The starting design is a 93-residue helical minibinder set against the AMP-binding enzyme C-terminal domain-containing protein of Lactiplantibacillus garii.

Target sequence: MSAYVIERELLRHPHIQEAAAVGLKDHRLGEIIGAFIVATPGNTGLTLTMIKNFLAARGVAKKFWPEKIKIVAQLPRTSSGKVKKHQLVLAAQTDSPIISHDHAGHDSGWGVTMEA

Starting design: SEEERLKRKVINKMLRYYASGEDYGGSGSGLVNLLEELLKKFSLEEVKRIKELYEEIAKEFKELAKEIIDEDDAEEAAEVLSLLIEKVIKEKQ

Folding the sequences together gives this model.
């Protein structure tokens, strides 16, 4: 699957400020797309249904649609600005609050449960 | 030694992942899945030993990876290994 395609399409949504798409294991489908979304101020009420409707209206093929989303305050980034996607995958697969990996146990705002 | 064998298996898996050049479509799952699969093949005691060796493993991996990936990517990979070690220990207990 191509996470870059869905990220590009999500960023066209007027209420999405940042987006990171990751692959998640799923017992039924093998691998599904999960999307971590930073909403524009005042728009944190985005739902999976709203995202799917937006993608459908844009003609985006369903294979690029997320099956889960999570609205987050910020994305974890390296010092060079890259999103730490491996850590996002781990956080989503454990189904628990995301814990910063600075080994001090910092929580960088990942306390929001993923939407199915 | 058994310790050197354990360290080498982990370090080589990480180096081979990055040397392959595959990014799995930007999904972020490749390294996580590969390391988790590797760690689950070890016994609980072996994973606990890998945990004790973590600093040595991370240091050597980062040094060897300099020719392959930048420091940011090497640091994140080492962080992921630490998290997976803890996850696998918890699951095996």
């Amino acid at each position: 699957m191509s996470a870059y395609v869905i990220e590009r399409e999500l960023l066209r949504h007027p209420h999405i400020q940042e987006a990171a798409a990751v692959g998640l294991k799923d017992h039924r489908l093998g691998e599904i797309i999960g999307a971590f979304i930073v909403a524009t101020p005042g728009n944190t009420g985005l739902t999976l249904t709203m995202i799917k409707n937006f993608l459908a209206a844009r003609g985006v093929a369903k294979k690029f649609w997320p099956e889960k989303i999570k609205i987050v305050a910020q994305l974890p980034r390296t010092s060079s600005g890259k999103v730490k996607k491996h850590q996002l995958v781990l956080a989503a697969q454990t189904d628990s609050p995301i814990i910063s990996h600075d080994h001090a146990g910092h929580d960088s705002g990942w306390g929001v449960t993923m939407e199915a | 030694s058994e310790e050197e064998r354990l360290k080498r298996k982990v370090i080589n898996k990480m180096l081979r992942y990055y040397a392959s050049g595959e990014d799995y479509g930007g999904s972020g799952s490749g390294l996580v899945n590969l390391l988790e699969e590797l760690l689950k093949k070890f016994s609980l005691e072996e994973v606990k030993r890998i945990k004790e060796l973590y600093e040595e493993i991370a240091k050597e991996f980062k040094e060897l990876a300099k020719e392959i990936i930048d420091e940011d990517d090497a640091e994140e990979a080492a962080e992921v290994l630490s998290l997976l070690i803890e996850k696998v220990i918890k699951e095996k207990q």

The binder's loop after helix 1 runs along the target's N-terminus and the strand holding G23. Binder helices 2 and 4 meet the target helix bearing H86, V89 and L90, while acidic side chains in and just before helix 4 face target K82 and K84. All structures and binding outcomes here are computed predictions, not assay results. Edits always refer to the binder, and each variant is built on the current lead, initially the starting design.

Problem: Loop residue G26 makes a backbone hydrogen bond to target K85, and V80 in helix 4 rests against target H86. What happens to predicted binding with G26L/V80S?

Solution: It gets much weaker, and no reliable pose emerges. Leucine may crowd the loop, or serine may give up useful nonpolar contact; the effects cannot be separated.

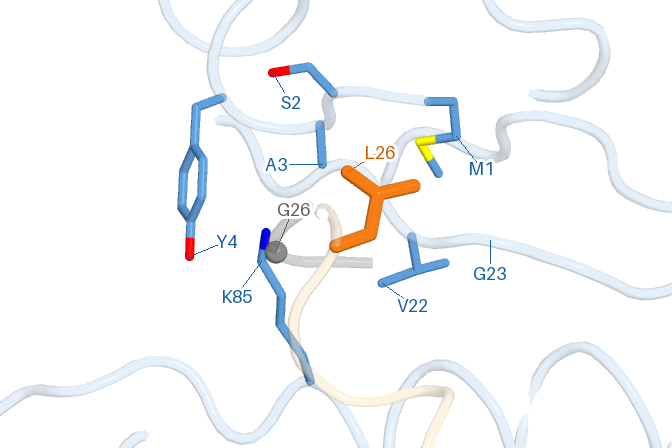
G26L overlaid on the starting pose near target A3, G23 and K85, with the old side chain gray, the new one orange and target residues blue. Here and below, any dashes link polar atoms that lie close in one sampled model; the text counts only contacts that most of the models share.

Problem: Loop residue G25 shares a backbone hydrogen bond with target A3. Would G25I be expected to outcompete the current lead?

Solution: No, it would plausibly lose. The bond disappears, and I25 only grazes target M1, A3 and Y4. A bulky, branched side chain may push the backbones out of alignment.

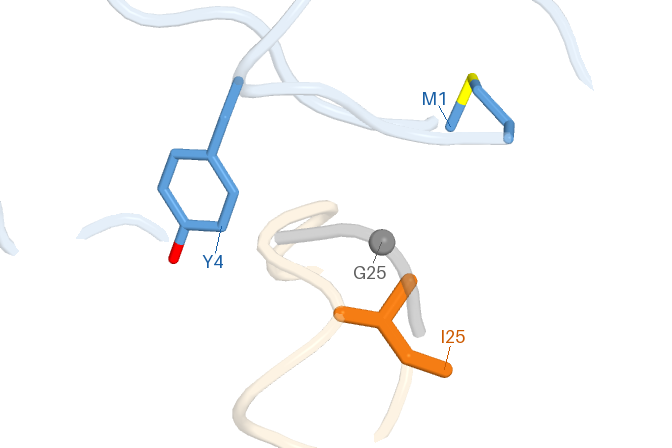
G25I beside target M1 and Y4.

Problem: D23, in the same loop, hydrogen-bonds to target Y4. Is D23M predicted to bind more strongly than the current lead?

Solution: No, far more weakly, and its placement becomes uncertain. Methionine cannot reproduce the carboxylate's hydrogen bonding, which may help position the loop.

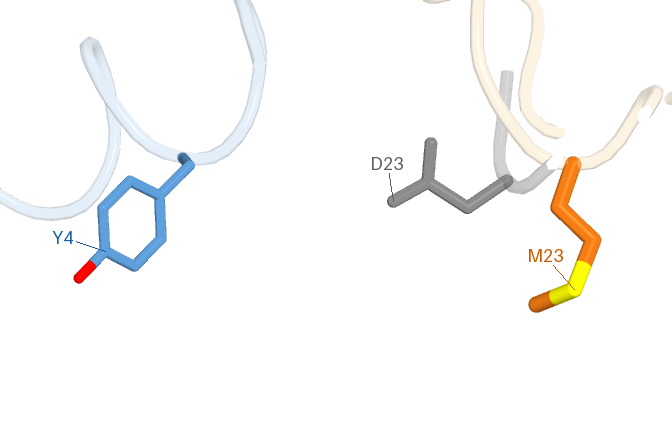
D23M beside target Y4.

Problem: G26 bonds to target K85 through its backbone, while S29 in helix 2 hydrogen-bonds to target E31 and touches target V89. How does predicted binding shift, if at all, with G26W/S29L?

Solution: It shifts sharply downward, leaving no trustworthy pose. Tryptophan may not fit the glycine's space, and leucine has no hydroxyl for target E31. Either could be responsible.

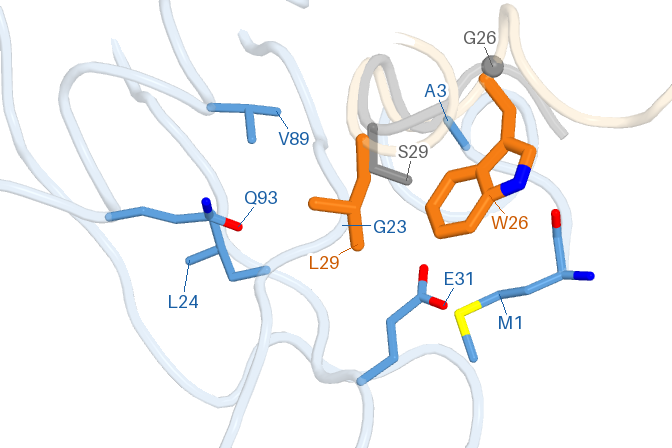
G26W/S29L near target M1, A3, G23, E31 and V89.

Problem: V32 in helix 2 lies against target H86 and V89, and L83 in helix 4 against target L90. Is V32T/L83H bad news for predicted binding?

Solution: Yes, very bad news, and the model cannot settle on a complex. Both edits add polarity against a largely nonpolar helix face, a likely cost, though neither is tested alone.

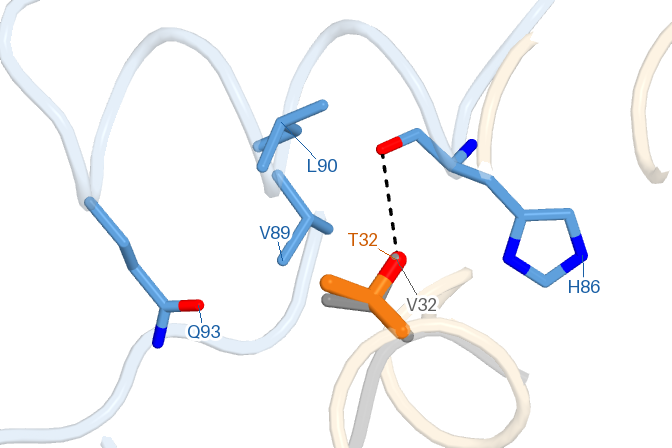
V32T/L83H near target H86, V89 and L90.

Problem: G25 touches the target through its backbone bond with A3. What happens to predicted binding with G25Y?

Solution: It gets weaker. Y25 keeps the bond and leans on target M1, and binder S29 gains contact with target G23. These contacts do not explain the loss, though isoleucine and tyrosine together suggest that bulk is unwelcome here.

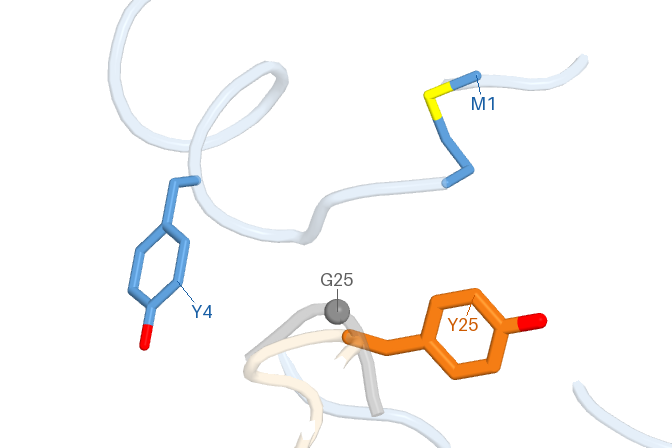
G25Y beside target M1 and Y4.

Problem: In the loop, Y24 only brushes target M1, while S27 touches that residue and shares a backbone bond with target G23. Would Y24K/S27Y be expected to outcompete the current lead?

Solution: Yes, plausibly it would, and it becomes the current lead. Y27 keeps the backbone bond, hydrogen-bonds to target M1's backbone and nestles among target S2, A3, I6, V22, G23 and I33. Binder S29 also reaches target G23, while K24 makes no lasting contact. The ring probably fills a nonpolar hollow, but the credit belongs to the pair.

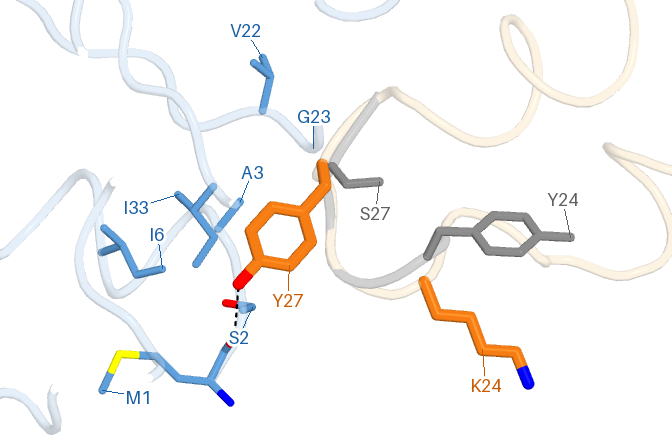
Y24K/S27Y with target M1, A3, I6, V22, G23 and I33.

Problem: G25 still pairs with the backbone of target A3. Is G25D predicted to bind more strongly than the current lead?

Solution: Yes, more strongly, and the edit is carried forward. D25 preserves the bond; elsewhere, binder D23 gains a hydrogen bond to target H86 and binder V80 meets target Q87. A short acidic side chain may suit the start of the target's first helix better than the bulkier ones tried on the earlier lead.

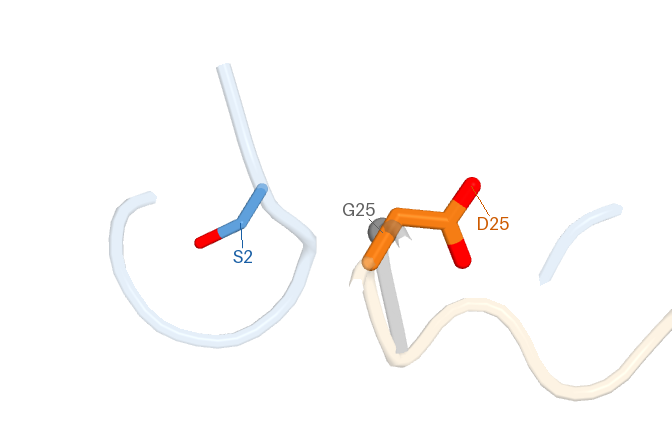
G25D beside target S2.

Problem: Y27 sits among target A3, I6, V22 and I33 and bonds to target M1's backbone, while V80 touches target H86 and Q87. How does predicted binding shift, if at all, with Y27F/V80D?

Solution: It shifts far downward. F27 stays in place but loses target M1 and I6. D80 hydrogen-bonds to target H86, while binder Y18, D23 and G28 lose their bonds to it. The missing hydroxyl, a charge in a packed site, or both may be to blame.

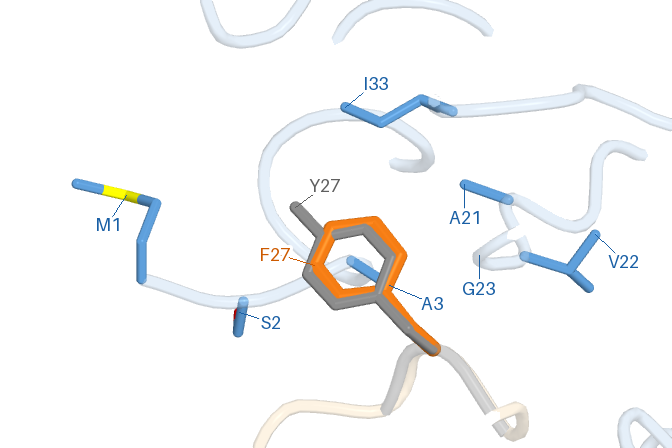
Y27F with target M1, A3, A21, V22 and I33.

Problem: Y18 in helix 1 hydrogen-bonds to target H86. Is Y18F bad news for predicted binding?

Solution: No, it is good news, and this variant becomes the current lead. F18 has no steady target contact, and binder E76 gains a hydrogen bond to target H86. Binder G28, S29 and D72 lose contacts with target H86, V89 and S79, respectively. Glutamate may be the better partner for the histidine, but the contacts do not clearly explain the gain.

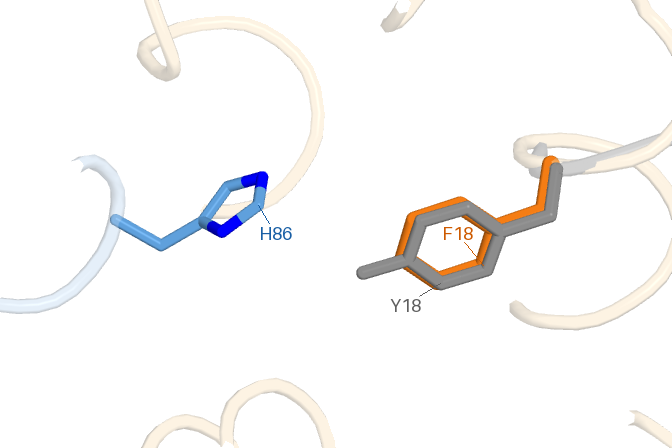
Y18F beside target H86.

Problem: D72 in helix 4 touches target T78 and hydrogen-bonds to both it and target S80. What happens to predicted binding with D72T?

Solution: It gets much weaker. T72 still touches target T78 but bonds only to target S80. A carboxylate probably bridges these hydroxyl-bearing residues better than one hydroxyl can.

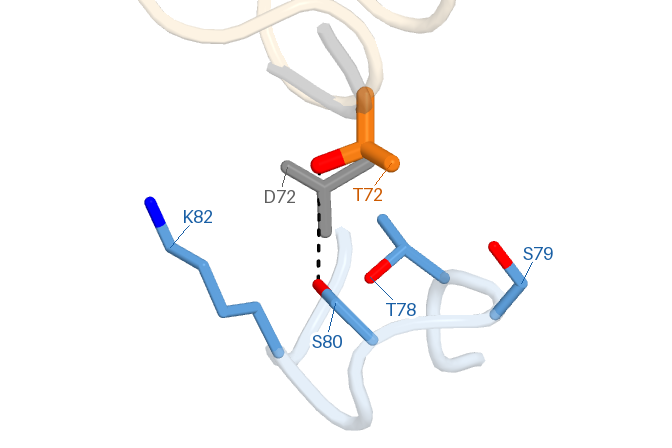
D72T with target T78, S79, S80 and K82.

Problem: L31 in helix 2 rests against target H86. Would L31T be expected to outcompete the current lead?

Solution: No, it would plausibly lose by a wide margin. T31 keeps the contact and even adds a hydrogen bond, which apparently cannot replace leucine's larger nonpolar surface.

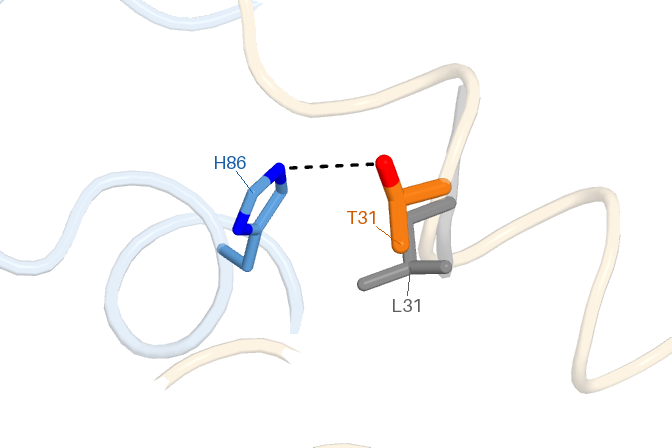
L31T beside target H86.

Problem: L31 remains against target H86. Is L31M predicted to bind more strongly than the current lead?

Solution: No, more weakly, though the loss is smaller than with threonine. M31 still touches the histidine, and binder N33 and D72 gain bonds to target Q93 and target S80's backbone. The position seems to favor nonpolar character, and leucine's shape in particular.

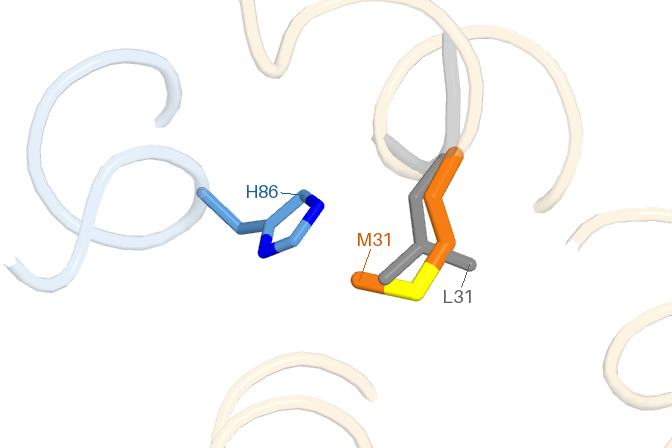
L31M beside target H86.

Problem: L31 contacts target H86, and D73 in helix 4 forms a salt bridge with target K82. How does predicted binding shift, if at all, with L31E/D73A?

Solution: It shifts steeply downward. E31 still meets the histidine, but A73 loses the salt bridge. Binder D23 loses its bond to target H86, and binder E76 and V80 stop packing against target Q87, despite small gains elsewhere. Both the added charge and the removed one could hurt.

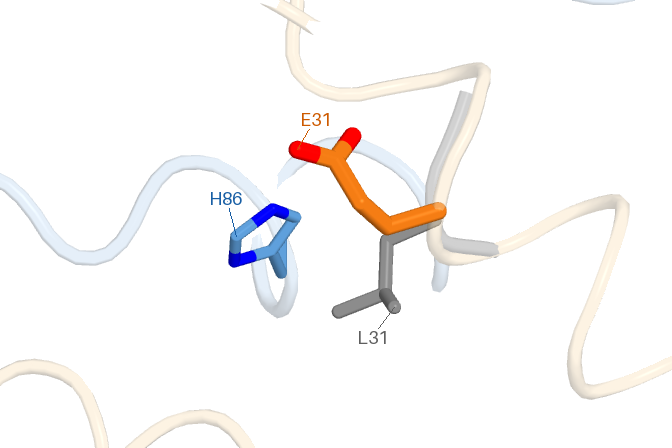
L31E beside target H86.

Problem: N33 in helix 2 touches target K25, and D73 pairs with target K82. Is N33H/D73Y bad news for predicted binding?

Solution: Yes, very bad news. H33 keeps its contact and bonds to target Q93, while Y73 trades the salt bridge for contact with target H86. Both variants lacking D73 fare badly, suggesting the charge pair matters, although neither isolates it.

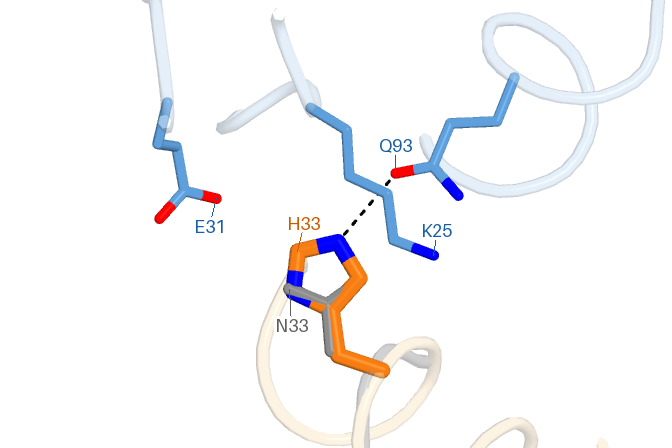
N33H with target K25, E31 and Q93.

Problem: Y27 occupies the hollow by target I6 and I33. E76 in helix 4 lies along target K84, H86 and Q87, bonding to the histidine and to the backbone of target K85, H86 and Q87. What happens to predicted binding with Y27I/E76D?

Solution: It gets far weaker. I27 retains only target S2, A3 and the G23 backbone bond. D76 reaches target Q87's side chain but keeps only the H86 backbone bond, and binder E36 loses its salt bridge to target K25. Both replacements are probably too short.

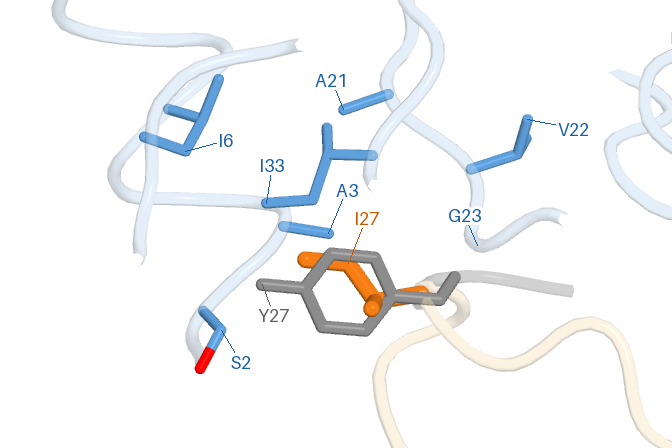
Y27I with target S2, A3, I6, V22 and I33.

Problem: D23 touches and hydrogen-bonds to target H86, while S29 touches target G23 and bonds to target E31. Would D23E/S29A be expected to outcompete the current lead?

Solution: No, it would plausibly fall far behind. E23 keeps the bond without the close packing, and A29 still touches target G23 but cannot bond to target E31. Side-chain length, the lost hydroxyl, or both may matter.

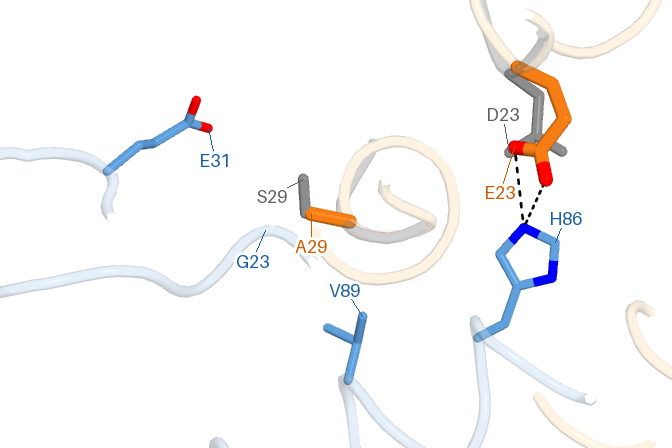
D23E/S29A with target G23, E31, H86 and V89.

Problem: N33 touches target K25, and E76 bonds along target K85, H86 and Q87. Is N33H/E76F predicted to bind more strongly than the current lead?

Solution: No, much more weakly, with no dependable pose. Phenylalanine cannot accept glutamate's hydrogen bonds, a likely cause, though N33H may contribute.

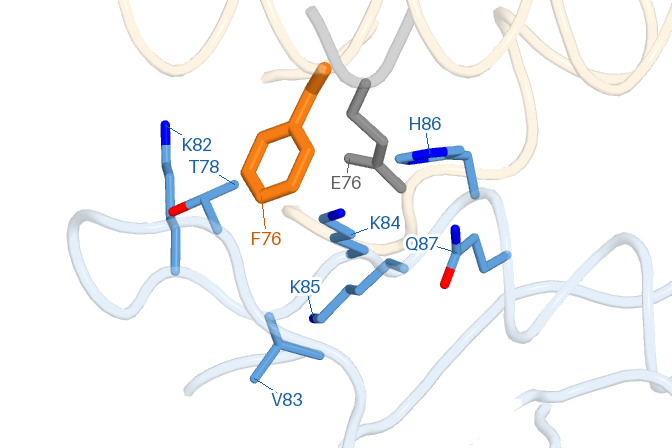
E76F with target K84, K85, H86 and Q87.

Problem: E76 bonds to target H86 and the neighboring backbone. How does predicted binding shift, if at all, with E76Y alone?

Solution: It shifts far downward, and the binder cannot be placed with confidence. A ring, even with a hydroxyl, seems unable to replace a carboxylate accepting hydrogen bonds from the backbone at the start of this target helix.

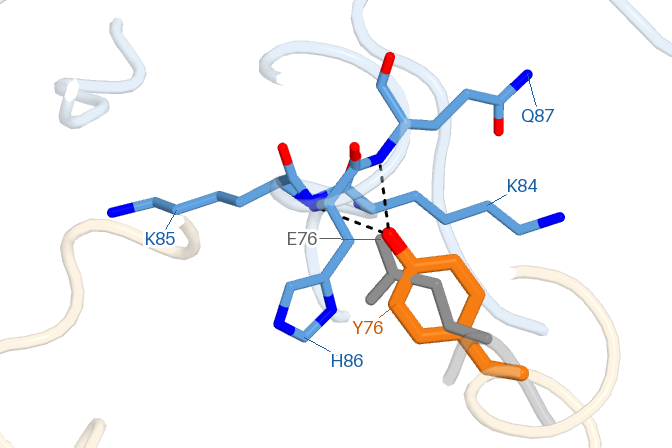
E76Y with target K84, K85, H86 and Q87.

The best design overall carries Y18F/Y24K/G25D/S27Y. It is predicted to bind far better than the starting design, with a confidently modelled interface.

Final design: SEEERLKRKVINKMLRYFASGEDKDGYGSGLVNLLEELLKKFSLEEVKRIKELYEEIAKEFKELAKEIIDEDDAEEAAEVLSLLIEKVIKEKQ

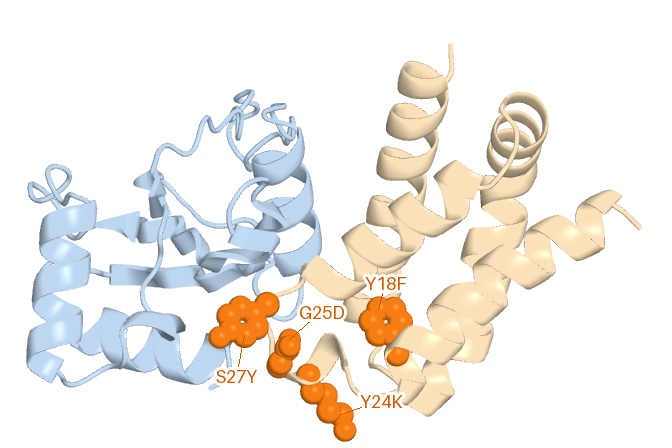
The final complex, with the target pale blue, the binder pale orange and side chains that differ from the start as orange spheres.

The predictions favor a binder whose loop hydrogen-bonds to the backbone of target A3 and G23, with aspartate at binder positions 23 and 25 and tyrosine at 27, reaching toward target I6, V22 and I33. Glycine at 26 and serine at 29 look worth keeping, though they change only in paired edits.

Along target T78 to Q87, the predictions favor carboxylates: binder D72 for target T78 and S80, binder E76 for the start of the helix, and probably binder D73 for target K82. Around target H86, V89 and L90, they favor nonpolar packing, most clearly leucine at binder 31 and more tentatively binder V32, V80 and L83. Nearby, phenylalanine is preferred to tyrosine at binder 18.

They disfavor bulk at binder 25, rings at 76, and polar replacements on the nonpolar face. An extra hydrogen bond to target H86 is no guarantee of better predicted binding.